Fitting a minibinder to a transposase IS200-like domain

A proline, its side chain closed into a rigid ring, sat in a loop beside the strands of the site examined here. The site belonged to a transposase IS200-like domain-containing protein from Planctomycetota, and the binder was a minibinder of 71 residues. All structures and outcomes below were computed, and none was measured in an experiment.

Target sequence: MRLQDDPIAFFLTWTCYGTWMPGDDRGWTKWHCGDQVPQPRLADWCRDKMVDSAVLLLPEQRTMIESVVREHCEKRCWCLHAVNCRTNHCHVVVTAPNYDGEQVRDQLKSWGKRRMKERERQLGVAEECVRDRWWTRKGSVRYLFDEDSLSAATTYASEAQDVGGSSANSL

Starting binder sequence: MKRFFKELARWMMRRNAHLIGPKYKGMSDEELEEKLKKDPKLKKELEEQVKKQFPKNKRMQRIFFKFLEEL

Predicted starting complex, target first:
Amino acid sequence: MRLQDDPIAFFLTWTCYGTWMPGDDRGWTKWHCGDQVPQPRLADWCRDKMVDSAVLLLPEQRTMIESVVREHCEKRCWCLHAVNCRTNHCHVVVTAPNYDGEQVRDQLKSWGKRRMKERERQLGVAEECVRDRWWTRKGSVRYLFDEDSLSAATTYASEAQDVGGSSANSL
Amino acid sequence: MKRFFKELARWMMRRNAHLIGPKYKGMSDEELEEKLKKDPKLKKELEEQVKKQFPKNKRMQRIFFKFLEEL
Repeated sequence: MRLQDDPIAFFLTWTCYGTWMPGDDRGWTKWHCGDQVPQPRLADWCRDKMVDSAVLLLPEQRTMIESVVREHCEKRCWCLHAVNCRTNHCHVVVTAPNYDGEQVRDQLKSWGKRRMKERERQLGVAEECVRDRWWTRKGSVRYLFDEDSLSAATTYASEAQDVGGSSANSL
Repeated sequence: MKRFFKELARWMMRRNAHLIGPKYKGMSDEELEEKLKKDPKLKKELEEQVKKQFPKNKRMQRIFFKFLEEL
């Protein structure tokens, strides 16, 4: 049995469906799999479903995802250190003792997907057209064991654009 | 105590504010800390509760105990 140390927090990352990693030169396409789709008999079906398959989050959707994360952490009594939802991925730093980081990540992803589906229904999208795939499978979990790693992860997750940084005069 | 550990300890304190009584509900961190400075029984009760909540996470316990000691 290896030495098991309970972490003080998790750094979670997951990506939107259809997101390309840095260095992936396939680019963003309407067809999920790039320009070479070798299945003409499925082309019409794939185009209809694939038009909504690549997920790029609008600013209001990013706010809604961040709100879902905050709400779920409050319900579970988890300590949320940072959440940052970008156009194509989300970072979360959270303390959730007695849970595996994968469980925490998967719960947050599931609630985010649920909220996005609810929004589409509220906007009048027919049930058969409500988007089902929002995220790639899984994502990453990094276990944090000390203050330096917690601080670094929280700072990194909060590394959205600093648009002013004039907080020297605010208290 | 450094900022992130202090905030984590404050989170553990807030998580247990109901043990202090209904009149502590809604108090700020500073108000709760003031009450704890003056009441060793409450400190001990919170220490026991944190041990109970995180029995296998000695890091979390140590963070909280040090926070209370430094109040």

In the starting model, the binder's first helix ran from a target helix, where binder F4 met target E147, L150, S151 and T154, across to the strands, where binder L8 and W11 covered target C79 and T95. Binder W11 and F54 touched the proline, target P97. From the fourth helix, binder R59 and M60 reached target I8.

The first mutant carried F4Y and F5Y, and its predicted binding was stronger than that of the starting design. Both first-helix rings kept their neighbours, Y4 along the target helix and Y5 against target I8, D146 and E147. Nearby, binder K2 gained a salt bridge with target D148, while binder R3 lost a backbone hydrogen bond to target E147. Tyrosine adds a hydroxyl to the ring, which may suit this acidic edge, although neither replacement was tested alone. This mutant became the current lead.

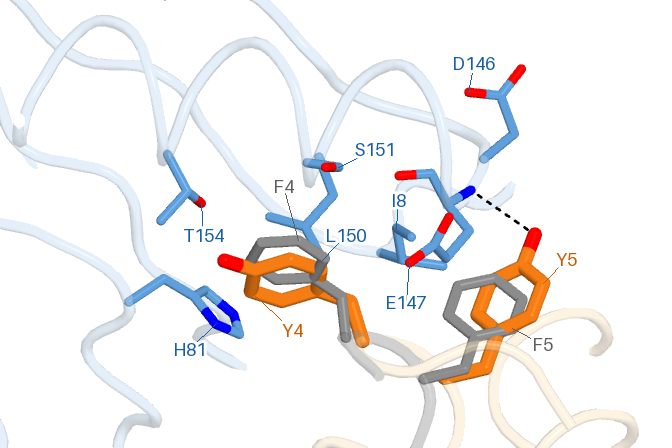
Binder F4Y and F5Y beside target I8, D146, E147 and L150, with old side chains in gray, new ones in orange and target residues in blue. In every panel, a dashed line is a polar contact in that particular model; the text counts only contacts that most of the models share.

Adding N57Q and M60L strengthened predicted binding. In a binder loop, N57 had touched target D6 and hydrogen bonded to the backbone of target P7, whereas Q57 lay against target P97. Binder M60 had contacted only target I8 in the current lead, but L60 spanned target I8, T95 and P97. Binder R59 also gained a salt bridge with target D6. Fuller coverage of the largely nonpolar patch plausibly helped, and both replacements were carried forward into the current lead.

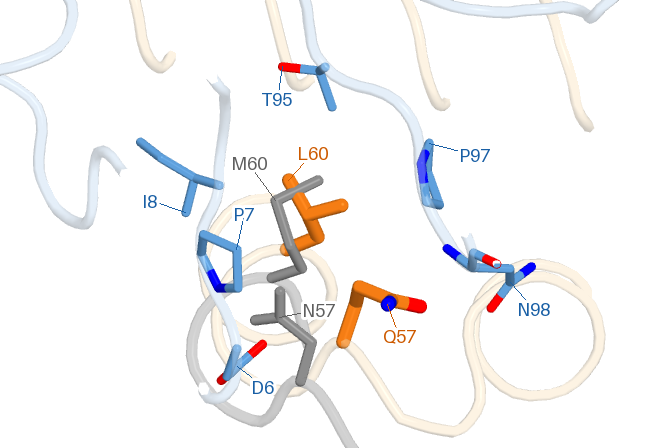
Binder N57Q and M60L near target D6, I8, T95 and P97.

With R3K and E45R, predicted binding was essentially unchanged. Arginine and lysine at binder position 3 both only grazed target E147, and position 45, in the third helix, made no lasting contact with either charge. Such peripheral positions probably mattered little, and the current lead was retained.

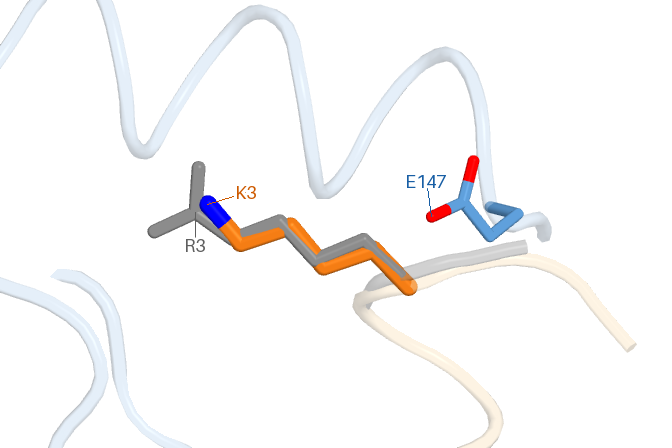
Binder R3K next to target E147.

The mutant combining L8I and R14K also matched the current lead in predicted binding. The binder's leucine had rested on target C79 and T95, while the isoleucine met target H81 instead. Position 14 stayed clear of the target. New contacts, from binder E7 to target H81 and from binder W11 to target C77, may have offset the loss. Neither replacement was kept.

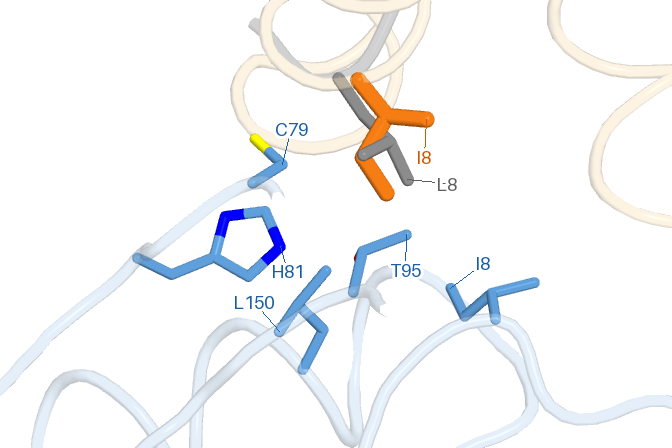
Binder L8I among target C79, H81 and T95.

R15K and Q57V together made predicted binding much weaker. In the first helix, binder R15 had leaned on target C77 and hydrogen bonded to its backbone, and lysine did neither. Binder V57 still touched target P97, but the salt bridge from binder R59 to target D6 disappeared. Valine branches close to the backbone and may have disturbed the loop leading to R59, though this pair alone could not separate the two effects.

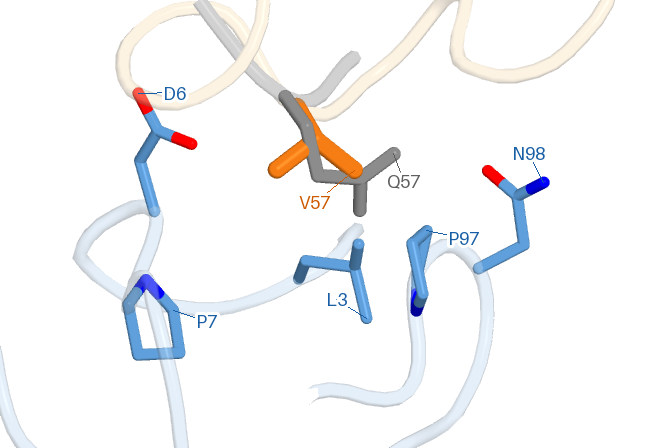
Binder Q57V with target D6, P7, P97 and N98.

Replacements R14Y and R59F brought a large fall in predicted binding. Binder position 14 again had no stable contact, which pointed to position 59. There, arginine had combined a salt bridge and hydrogen bonds to target D6 with packing against target I8 and F145. Phenylalanine touched target Q4 and I8 and kept a backbone hydrogen bond to D6, but it left F145 and had no charge to offer the aspartate.

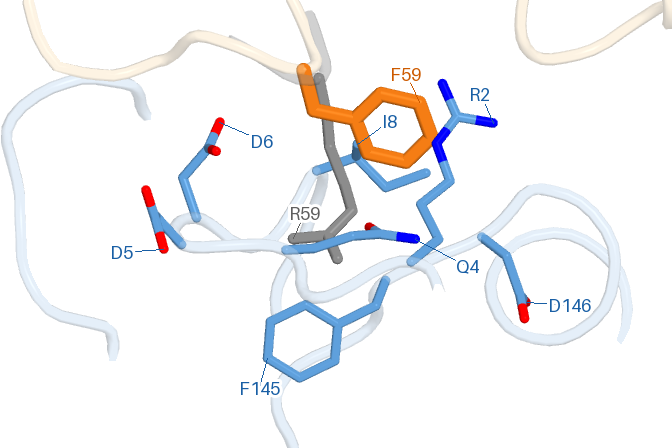
Binder R59F near target Q4, D6, I8 and F145.

For Q53M with Q57M, predicted binding was weaker than for the current lead. Binder Q53, in the third helix, had made a backbone hydrogen bond to target N98, which M53 merely brushed. Binder M57 stayed on target P97, while binder W11 lost target T95 and binder Y4 lost its packing against target E147. Exchanging two polar amides for nonpolar chains may have subtly altered how the binder sat.

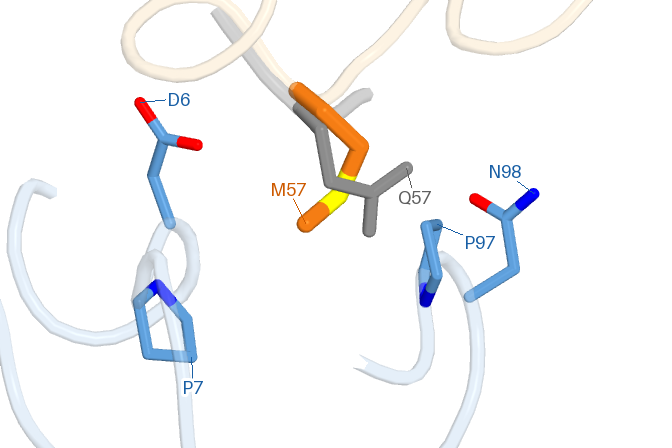
Binder Q57M beside target P97 and N98.

A mutant bearing Y4T and W11Y was likewise predicted to bind more weakly. The small threonine kept target L150 and T154 but lost E147 and S151. Binder Y11 retained target W78, C79 and P97 and gained a hydrogen bond to the backbone of C77, yet no longer reached T95. Both side chains had shrunk, and the new contacts apparently did not repay the lost coverage.

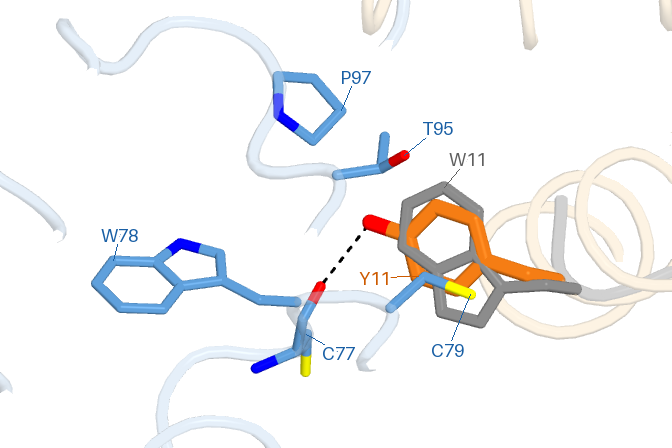
Binder W11Y against target C77, W78, C79, T95 and P97.

Introducing K58N and R59L weakened predicted binding. Both fourth-helix residues had hydrogen bonded to target D6. Afterwards, binder N58 bonded to the backbone of target L3, and binder L59 lay against target Q4, I8 and F145, with neither holding D6. Like phenylalanine before it, leucine supplied packing without charge, suggesting that the polar end of R59 mattered.

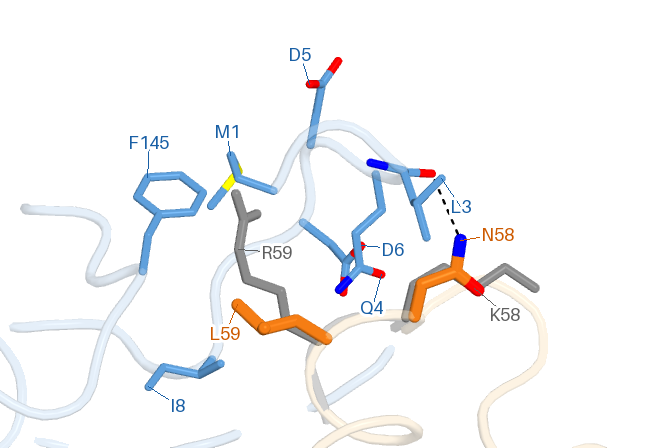
Binder K58N and R59L near target L3, Q4, D6, I8 and F145.

Y4R paired with Q53E left predicted binding about where it was. Binder R4 touched the same target helix residues as the tyrosine, and binder E53 preserved the backbone hydrogen bond to target N98. Arginine's long side chain could apparently stand in for the ring, so reach may count for more than aromaticity at position 4. The current lead stayed in place.

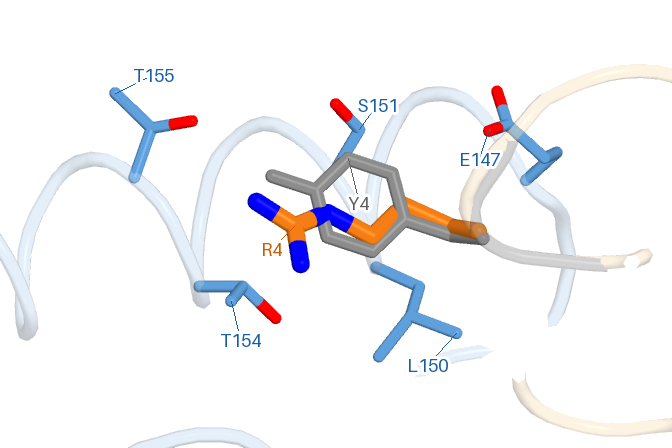
Binder Y4R along target E147, L150, S151 and T154.

After L8P and L60F, predicted binding was far weaker. Binder P8 touched target H81 in place of C79 and T95, and binder F60 lost target I8. The binder shifted on the target, and its K2 lost the salt bridge with target D148. Proline lacks the amide hydrogen that a helix normally uses, so distortion of the first helix was a likely cause, although the bulkier F60 may have contributed.

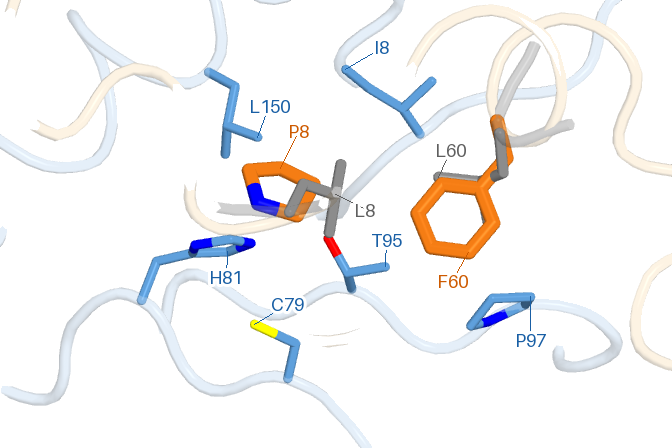
Binder L8P and L60F over target I8, C79, H81, T95 and P97.

The R3F and L60H mutant showed weaker predicted binding. Binder position 3 still only skimmed target E147, making L60H the likelier cause. Histidine kept target I8 and P97 but lost T95, and binder L8 came away from target C79. A flat, polar ring probably fitted this patch less well than leucine.

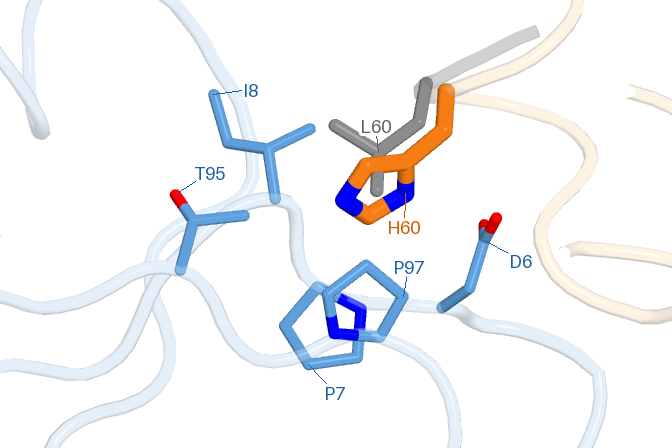
Binder L60H beside target I8, T95 and P97.

Combining E7A with L8K weakened predicted binding sharply. The mutant could not be placed reliably on the target, so no new contacts could be read. Binder E7 had lacked a stable partner, whereas L8 had covered target C79 and T95. The cost of burying a charge there was a plausible explanation.

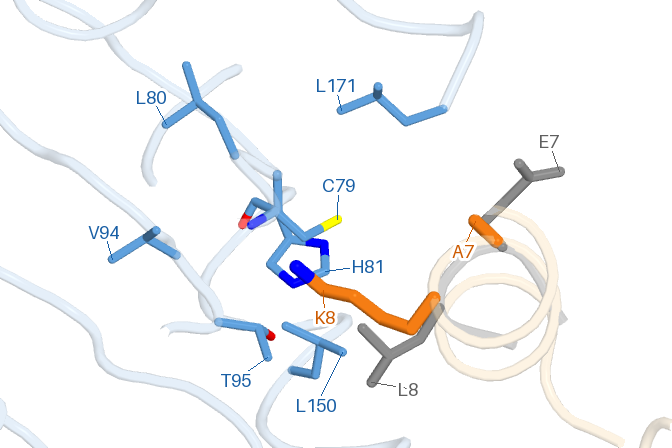
Binder L8K and E7A, laid onto the earlier design's pose, near target C79, H81 and T95.

L8F with Q57K also gave much weaker predicted binding. The binding arrangement was again uncertain, so contacts could not explain the result. Phenylalanine may have crowded the leucine's place on target C79 and T95, or lysine may have been ill suited to the glutamine's place beside target P97.

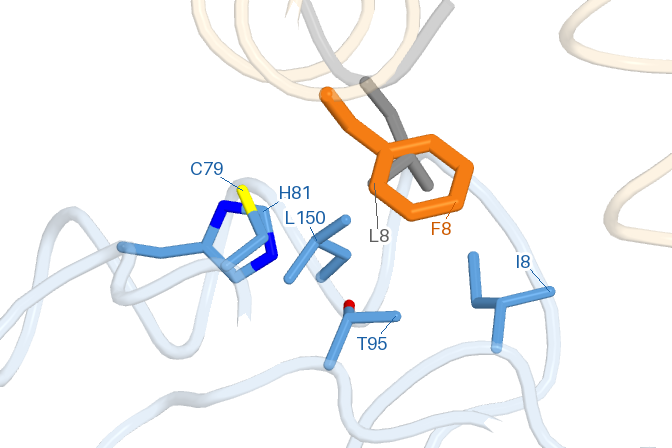
Binder L8F among target I8, C79, H81, T95 and L150.

R3K and R15A made no appreciable difference to predicted binding and were not adopted. Binder K3 remained marginal, and A15 gave up both the packing and the hydrogen bond at target C77. Those contacts thus seemed dispensable, suggesting that the large loss with R15K and Q57V owed more to the valine.

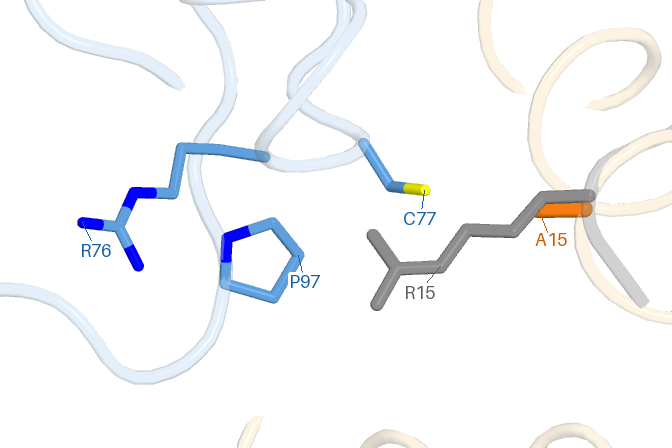
Binder R15A near target R76, C77 and P97.

The best design overall was therefore the second mutant, carrying F4Y, F5Y, N57Q and M60L. Its predicted binding was far stronger than that of the starting design, and its interface was modelled with confidence.

Final binder sequence: MKRYYKELARWMMRRNAHLIGPKYKGMSDEELEEKLKKDPKLKKELEEQVKKQFPKQKRLQRIFFKFLEEL

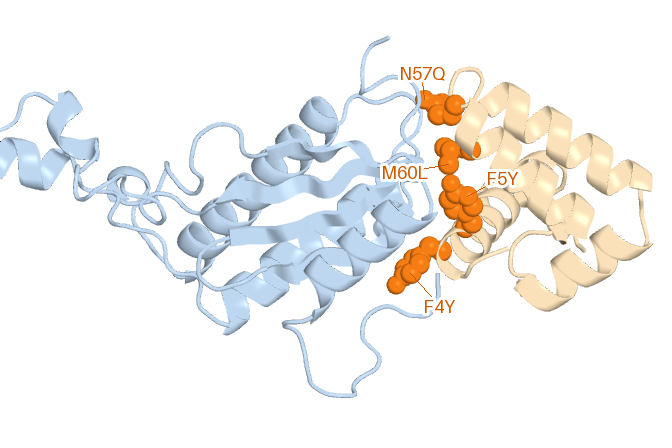
The whole final complex, with the target in pale blue, the binder in pale orange and side chains that differ from the start as orange spheres.

Taken together, the predictions favored a nonpolar centre with polar edges, though paired replacements left each position's role an inference. In the centre, they favored leucines at binder positions 8 and 60 and tryptophan at 11, together covering target I8, C79, T95 and P97, with isoleucine tolerated at 8. At one edge they favored tyrosines at 4 and 5 around target E147, with arginine acceptable at 4. At the other they favored glutamine at 57 beside target P97 and arginine at 59 paired with target D6. Binder positions 3, 14, 15 and 45 appeared to allow change. The replacements to avoid, judging by the mutants with weaker predicted binding, were proline, lysine or phenylalanine at 8, rings at 60, smaller side chains at 4 and 11 together, valine, methionine or lysine at 57, and nonpolar residues at 59.